# Stepwise mutation of a nanobody against a Paenibacillus CdiI immunity protein domain-containing protein

Target, the CdiI immunity protein domain-containing protein (possibly a single domain of it): MNDHIFVEMLIQYITDATPLEESLVRVIISHSSFIEMLKEDEEFVGHYPLEYWAQQVLDETVQRMRSALDALQKNN

Starting nanobody (VHH): EVQLVESGGGLVQAGGSLRLSCAASGSISNIVMTGWYRQAPGKQRVVVASISRYGRILYSNSVKGRFTISRDNAKNTVYLQMNSLKPEDTAVYYCWLSNLDFRSYWGQGTQVTVSS

Predicted structure:
Amino acid sequence: MNDHIFVEMLIQYITDATPLEESLVRVIISHSSFIEMLKEDEEFVGHYPLEYWAQQVLDETVQRMRSALDALQKNN
Amino acid sequence: EVQLVESGGGLVQAGGSLRLSCAASGSISNIVMTGWYRQAPGKQRVVVASISRYGRILYSNSVKGRFTISRDNAKNTVYLQMNSLKPEDTAVYYCWLSNLDFRSYWGQGTQVTVSS
């Protein structure tokens, strides 16, 4: 229950704090390690503030993009 | 720097109502989201309701239909109308806001006690 509202809060925060469209933010979060951690240990997730998770999701997304670009260059 | 001042807590019988207020001051031009958390004795602080700067509202399932969050932009004040109160709503209620600087700001908290 509380995790659902926190997920929506995180979506709203990132959408409002970045130039990313909400639909893209929802996709990013749905594939994030944040979502997996929320399922595995809800109490742990709740220990950290919204901004902590926003930063983690954004950092993870950047790293995944870098890894994907590196893989493409190696397989050309 | 942001200052948050809560008011409106107290002791109320089950089924009763309270209205909490939170006035924000200071560097408030960059607010993204504001709302209310609560912390019951021995429990983790959890979100109750939020309102974004664009007016999007969220409620926890435990309060949906009973609590109403609203905002008066002219007074930089957010409200929580709490109806049909239950003993399980007993907690310290914290006003909270988040802005574009990736920081959370918290009020000192106001006690709400609901007697059975």

The site was largely helical. It combined nonpolar and aromatic target residues, including Ile5, Met9, Tyr13, Ala17 and Leu50, with the acidic Asp16, Glu22 and Glu51. All three nanobody CDRs and part of the framework met this surface.

Every structure, and every gain, loss or neutral effect, was computed rather than measured. Each step mutated the parent, meaning the best design so far. Numbering is sequential along each chain, not by an antibody scheme.

## Step 1. p.Tyr59Phe

Tyr59 in CDR2 only grazed target Ile5. The predicted binding call for p.Tyr59Phe was no change, and the parent was kept. Phenylalanine made the same marginal contact, although binder Gln44 lost touch with target Gly46. The hydroxyl appeared dispensable.

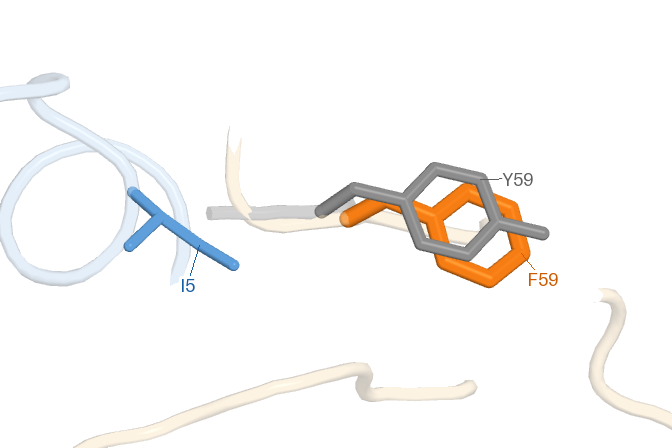
The p.Tyr59Phe mutation beside target Ile5, with the old side chain in gray, the new one in orange and the target in blue. Throughout, dashed lines are the polar contacts of just the one model drawn; the description keeps to bonds found in a majority of the models.

## Step 2. p.Ser50Thr

Ser50 in CDR2 rested against target Met9. For p.Ser50Thr, the model expected binding to hold, so serine stayed. Threonine also met Met9, suggesting that its extra methyl group fitted but added little.

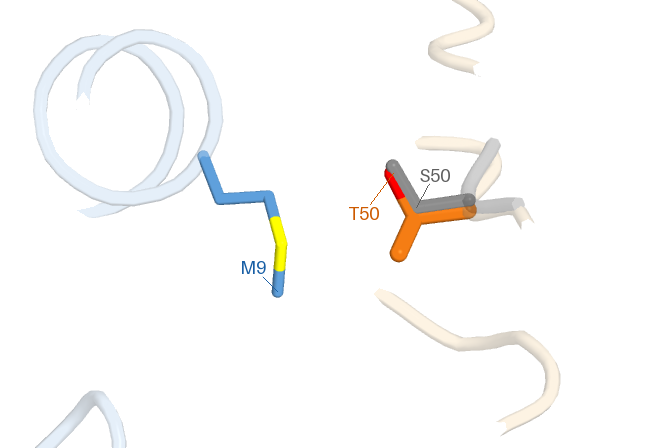
The p.Ser50Thr mutation beside target Met9.

## Step 3. p.Ser104Asp

Ser104 in CDR3 hydrogen-bonded to target Glu51 through both backbone and side chain. Against the parent, the predicted binding of p.Ser104Asp was judged far worse, and it was discarded. The variant could not be placed reliably on the target. Repulsion between the new carboxylate and Glu51 was a plausible cause.

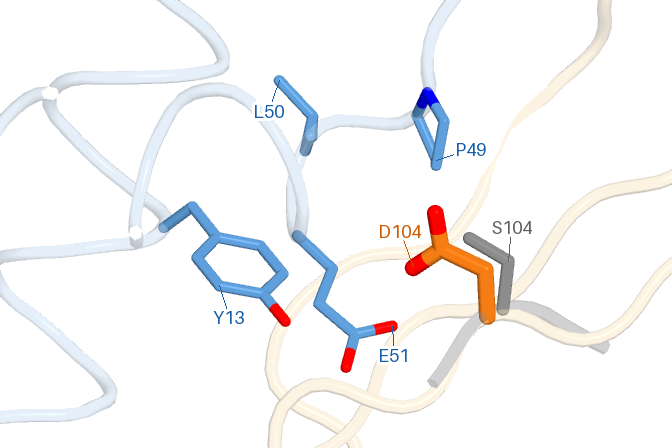
The p.Ser104Asp mutation with target Tyr13, Pro49, Leu50 and Glu51.

## Step 4. p.Arg53His

Arg53 in CDR2 donated a hydrogen bond to the backbone of target Asp16. The computed effect of p.Arg53His was to reduce binding, and arginine was retained. No dependable complex emerged. Histidine, shorter and mostly uncharged, may have been a poor substitute for a flexible cation near an acidic residue.

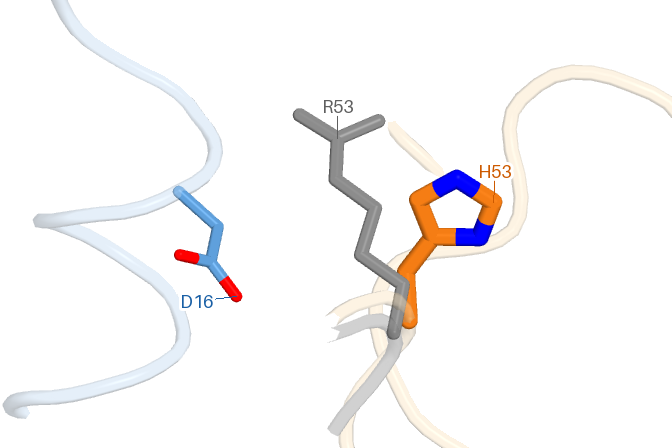
The p.Arg53His mutation beside target Asp16.

## Step 5. p.Ser104Lys

The p.Ser104Lys mutation put a long, basic side chain in place of the CDR3 serine bonded to target Glu51. The predicted binding call was a loss, and the parent stood. The binding geometry was uncertain, so contacts offered no explanation. An opposite charge near Glu51 was apparently not sufficient.

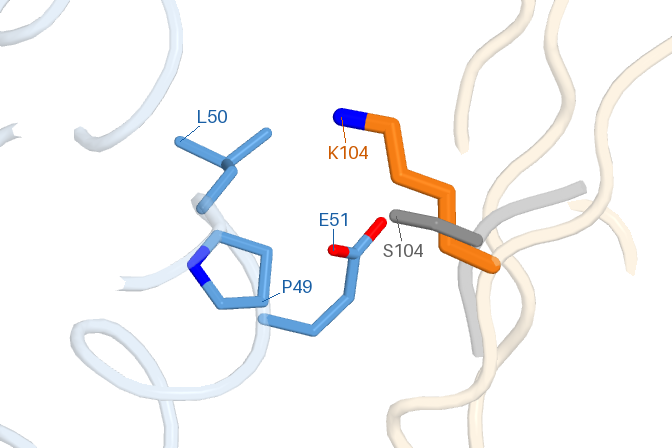
The p.Ser104Lys mutation with target Pro49, Leu50 and Glu51.

## Step 6. p.Arg53Lys

In p.Arg53Lys, another cation replaced the CDR2 arginine that reached the backbone of target Asp16. The model expected binding to hold, and the mutation was not adopted. Lysine only brushed Asp16, and binder Tyr37 lost contact with target Met9. Set beside the histidine result, this suggested that charge or flexibility mattered more than the hydrogen bond.

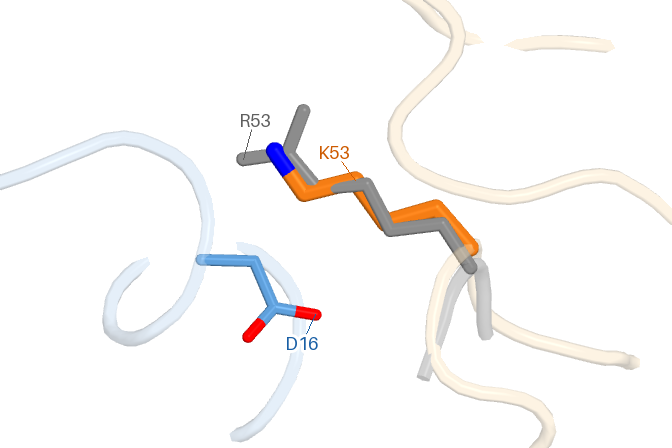
The p.Arg53Lys mutation beside target Asp16.

## Step 7. p.Asn99Leu

Asn99 in CDR3 hydrogen-bonded through its backbone to target Tyr13. The modelled binding of p.Asn99Leu was judged equivalent to that of the parent, which was kept. Leucine preserved the bond, probably because a main-chain interaction asks little of the side chain.

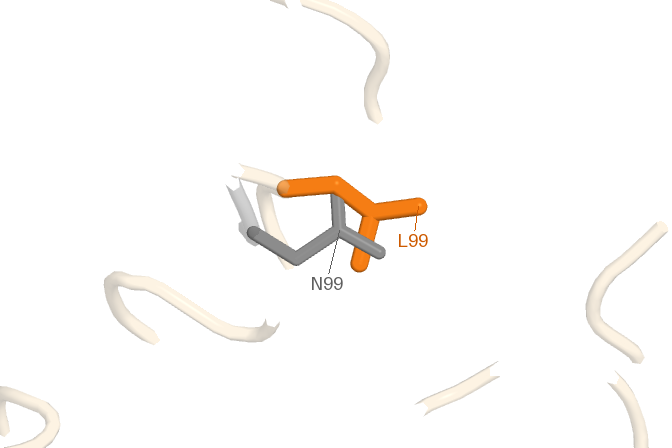
The p.Asn99Leu mutation, with no target residue near enough to draw.

## Step 8. p.Leu100Ile

Leu100 in CDR3 lay against target Ala17. The predicted effect of p.Leu100Ile was to improve binding, and this variant became the parent. Isoleucine kept the contact, while binder Val32 also reached Ala17 and binder Ser52 gained a hydrogen bond to target Asp16. Branching at the β-carbon, next to the backbone, may have settled the loop and seated its neighbours more closely.

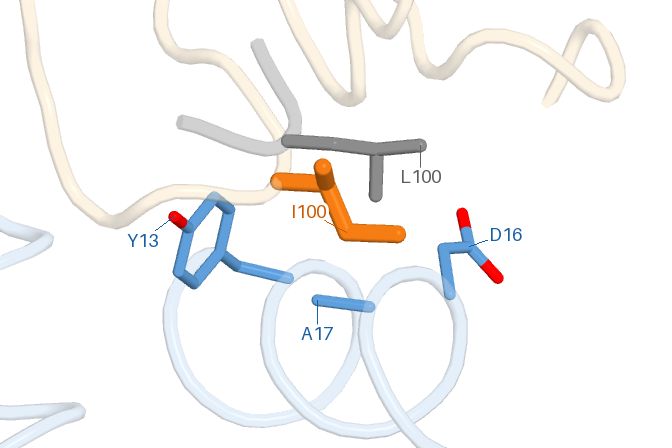
The p.Leu100Ile mutation with target Tyr13, Asp16 and Ala17.

## Step 9. p.Tyr54Arg

Tyr54 in CDR2 leaned on target Asp16. The predicted binding call for p.Tyr54Arg was a gain, and it was carried forward with Ile100. Arginine stayed against Asp16 and added a salt bridge to it, while binder Gln44 gained a hydrogen bond to target His47. Giving the carboxylate a charged partner in place of a neutral ring was the likely benefit.

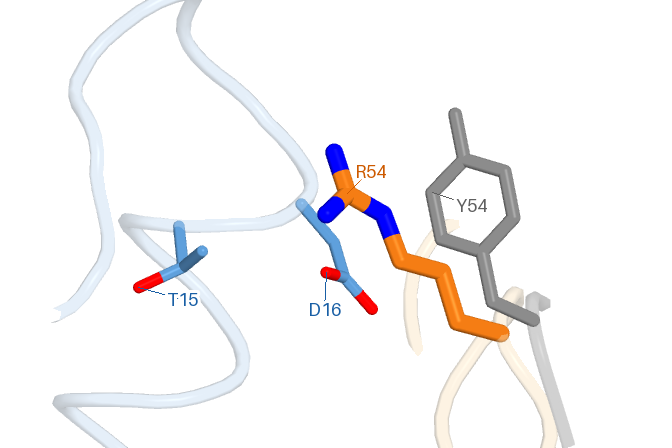
The p.Tyr54Arg mutation with target Thr15 and Asp16.

## Step 10. p.Ser104Thr

The p.Ser104Thr mutation added a methyl group to the CDR3 serine whose hydroxyl and backbone engaged target Glu51. The model expected binding to fall, so serine remained. Threonine kept the side-chain bond but not the backbone one, and binder Phe102 lost its backbone hydrogen bond to target Tyr13. A β-branch here may have displaced the adjoining loop.

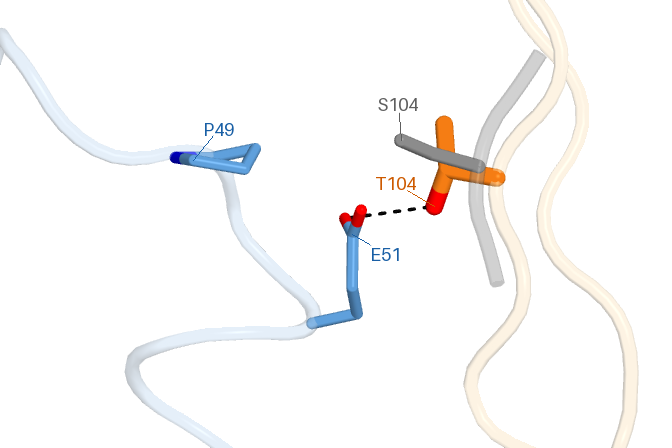
The p.Ser104Thr mutation with target Pro49 and Glu51.

## Step 11. p.Phe102Leu

Phe102 in CDR3 nestled among target Tyr13, Glu51, Ala54, Gln55 and Leu58, with its backbone bonded to Tyr13. Compared with the parent, p.Phe102Leu was judged far worse in predicted binding and was dropped. Leucine touched only Tyr13 and Gln55 and lacked the hydrogen bond. The broad aromatic ring was probably needed to span this patch.

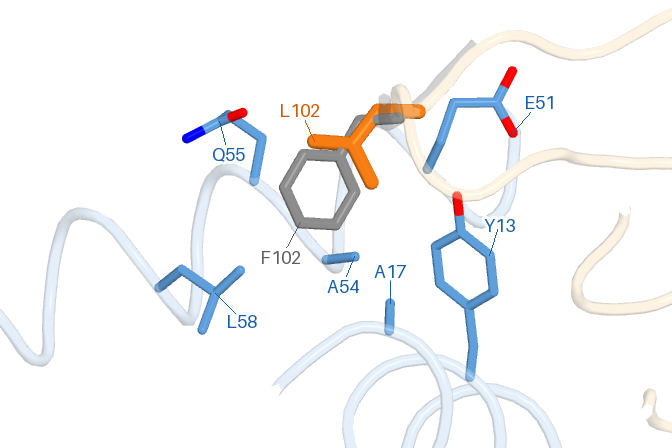
The p.Phe102Leu mutation with target Tyr13, Ala17, Glu51, Ala54, Gln55 and Leu58.

## Step 12. p.Ser98Phe

Ser98 in CDR3 sat against target Tyr13. In the model, p.Ser98Phe did essentially nothing to binding, and it was not retained. The ring contacted target Tyr13 and Leu50, but binder Trp96 lost Leu50. Binder Phe102 exchanged target Gln55 for Ala17, which binder Val32 no longer touched. The added bulk seemed to redistribute packing without a net benefit.

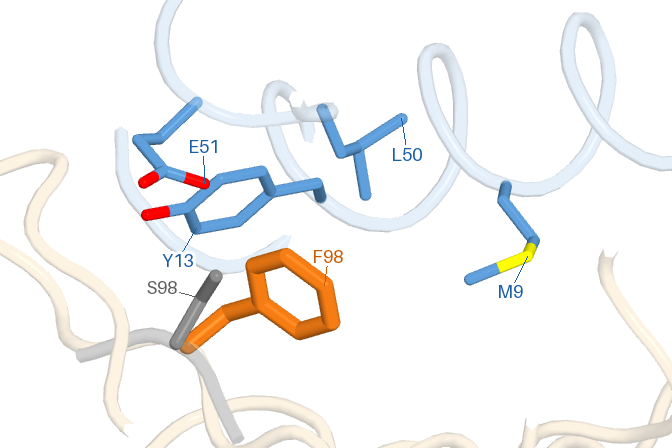
The p.Ser98Phe mutation with target Met9, Tyr13, Leu50 and Glu51.

## Step 13. p.Met33Lys

Met33 in CDR1 fitted against target Met9, Gln12 and Tyr13. The predicted binding call for p.Met33Lys was a large loss, and methionine was kept. No trustworthy arrangement of the complex was obtained. Although similar in length to methionine, lysine would probably have buried an unpaired charge in a largely nonpolar region.

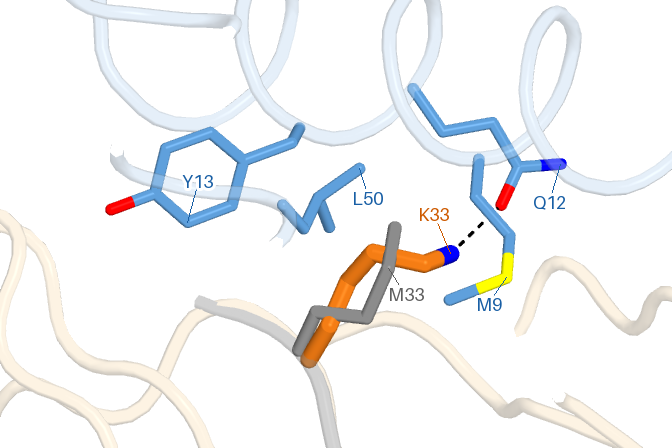
The p.Met33Lys mutation with target Met9, Gln12, Tyr13 and Leu50.

## Step 14. p.Ser104Ala

The p.Ser104Ala mutation removed the CDR3 hydroxyl that bonded to target Glu51. The model expected binding to hold, and the parent was unchanged. Alanine touched Glu51 without either hydrogen bond, and binder Ser98 also came against that residue. The bonds therefore seemed to contribute little overall, perhaps because water could replace them.

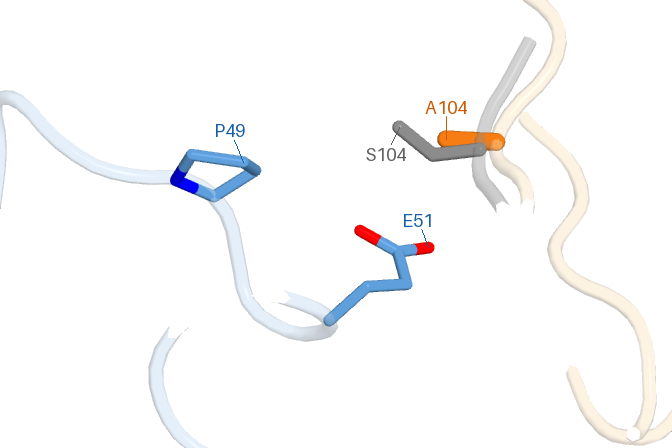
The p.Ser104Ala mutation with target Pro49 and Glu51.

## Step 15. p.Ser104Arg

In p.Ser104Arg, arginine replaced the same serine facing target Glu51. Its computed binding was judged equivalent to the parent's, and it was not taken forward. Arginine formed a salt bridge with Glu51, and binder Arg53 and Arg54 gained hydrogen bonds around target Thr15 and Asp16. However, binder Gln44 lost target Glu43, Gly46 and His47, so the changes may have cancelled. The contacts did not explain why lysine had fared worse, on an earlier parent.

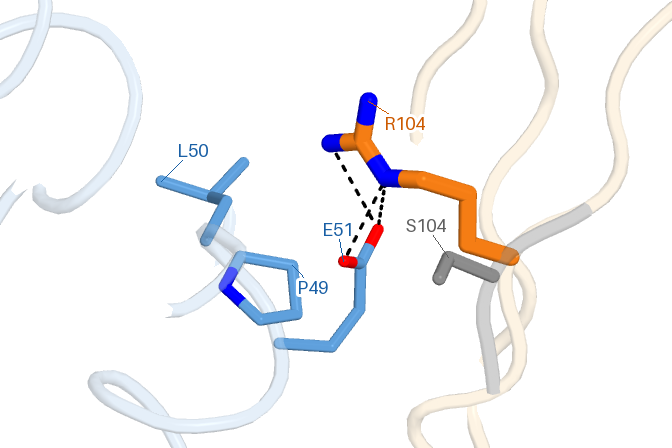
The p.Ser104Arg mutation with target Pro49, Leu50 and Glu51.

## Step 16. p.Ser98Asp

The p.Ser98Asp mutation introduced an acid where the CDR3 serine touched target Tyr13. Its predicted effect was to reduce binding sharply, and it was rejected. The model found no convincing placement. A carboxylate here would probably have been shielded from water and repelled by target Glu51.

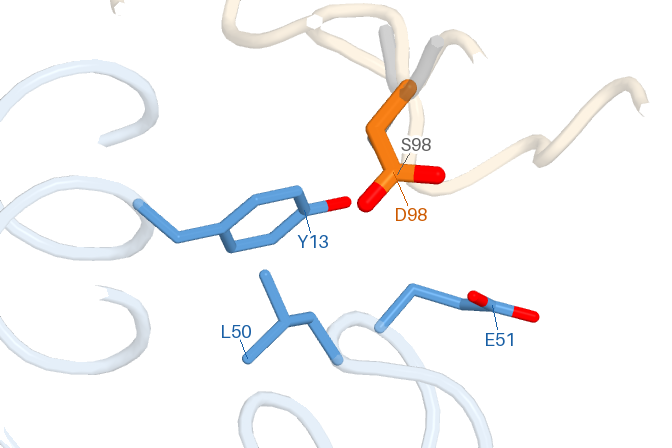
The p.Ser98Asp mutation with target Tyr13, Leu50 and Glu51.

## Step 17. p.Ser98Ile

The p.Ser98Ile mutation put a branched hydrocarbon in place of that serine beside target Tyr13. The predicted binding call was a large gain, and the variant became the parent. Isoleucine contacted both Tyr13 and Glu51 of the target. Binder Val32 and Phe102 lost target Ala17 and Gln55, respectively, and binder Ser104 lost its backbone bond to Glu51. A medium-sized nonpolar group likely filled the space better than serine while, unlike phenylalanine, leaving binder Trp96 against target Leu50.

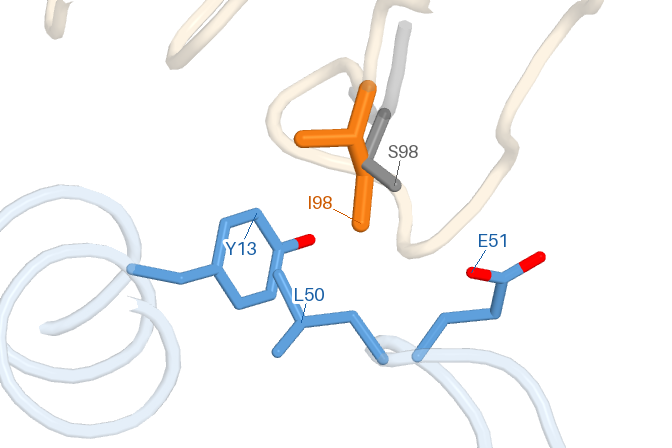
The p.Ser98Ile mutation with target Tyr13, Leu50 and Glu51.

## Step 18. p.Asn99Leu

Asn99, now flanked by isoleucines in CDR3, still bonded through its backbone to target Tyr13. For p.Asn99Leu on this parent, the model expected binding to hold, and asparagine stayed. The bond persisted, binder Ile100 gained its own backbone bond to Tyr13, and binder Asn61 engaged target Asp3. These additions brought no evident benefit, and the side chain again seemed unimportant.

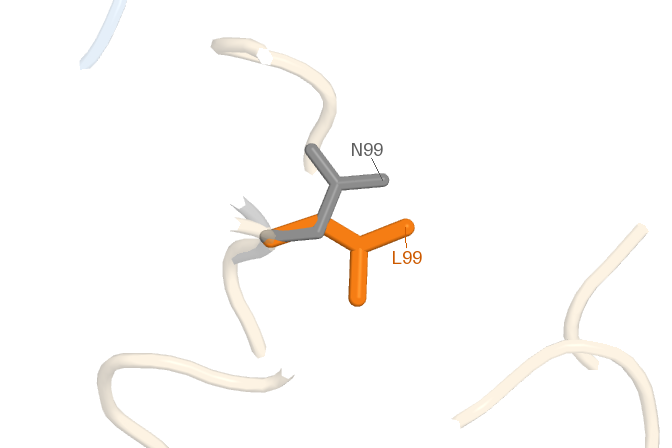
The p.Asn99Leu mutation, with no target residue within drawing distance.

## Step 19. p.Ile100Val

Ile100 in CDR3 rested on target Ala17. The predicted binding of p.Ile100Val was judged equivalent to the parent's, so isoleucine was retained. Valine only skimmed target Tyr13 and Ala17. Since both residues are β-branched and leucine is not, shape near the backbone may have mattered more than reach.

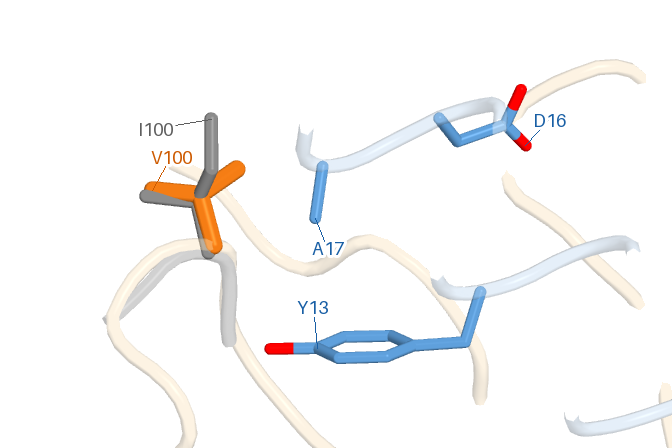
The p.Ile100Val mutation with target Tyr13, Asp16 and Ala17.

## Final design and target preferences

The best design was p.Tyr54Arg/p.Ser98Ile/p.Leu100Ile. It was predicted to bind far better than the starting nanobody, and its interface was modelled with confidence.

Final sequence: EVQLVESGGGLVQAGGSLRLSCAASGSISNIVMTGWYRQAPGKQRVVVASISRRGRILYSNSVKGRFTISRDNAKNTVYLQMNSLKPEDTAVYYCWLINIDFRSYWGQGTQVTVSS

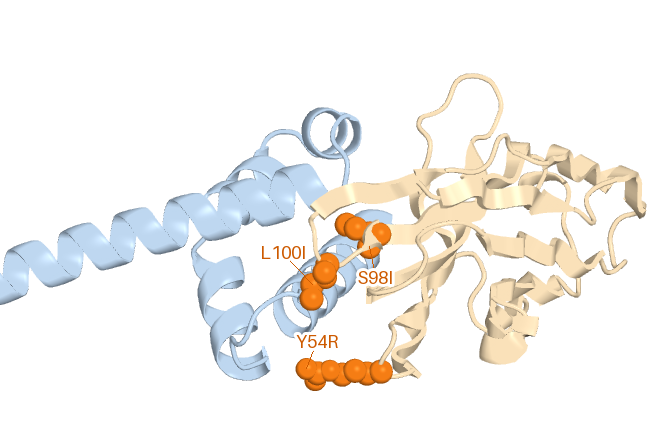
The final complex, with the target in pale blue, the binder in pale orange and the side chains of p.Tyr54Arg/p.Ser98Ile/p.Leu100Ile as orange spheres.

The predictions favored nonpolar coverage of target Tyr13 and its surroundings. On the binder, this meant methionine at 33, an aromatic ring at 102, a medium-sized hydrophobe such as isoleucine at 98, and a β-branched hydrophobe at 100 near target Ala17. Binder Val47, Leu58 and Trp96 covered target Met9 and its neighbours, but were not varied. Beside target Asp16, the predictions favored arginine at binder position 54 and a flexible cation at 53. The substitutions tried at 50, 59 and 99 made little difference, and 104 accepted serine, alanine or arginine.

The largest predicted penalties came from lysine at binder position 33, aspartate at 98 or 104 near target Glu51, and leucine in place of the ring at 102. Histidine at 53 and threonine or lysine at 104 were also disfavored.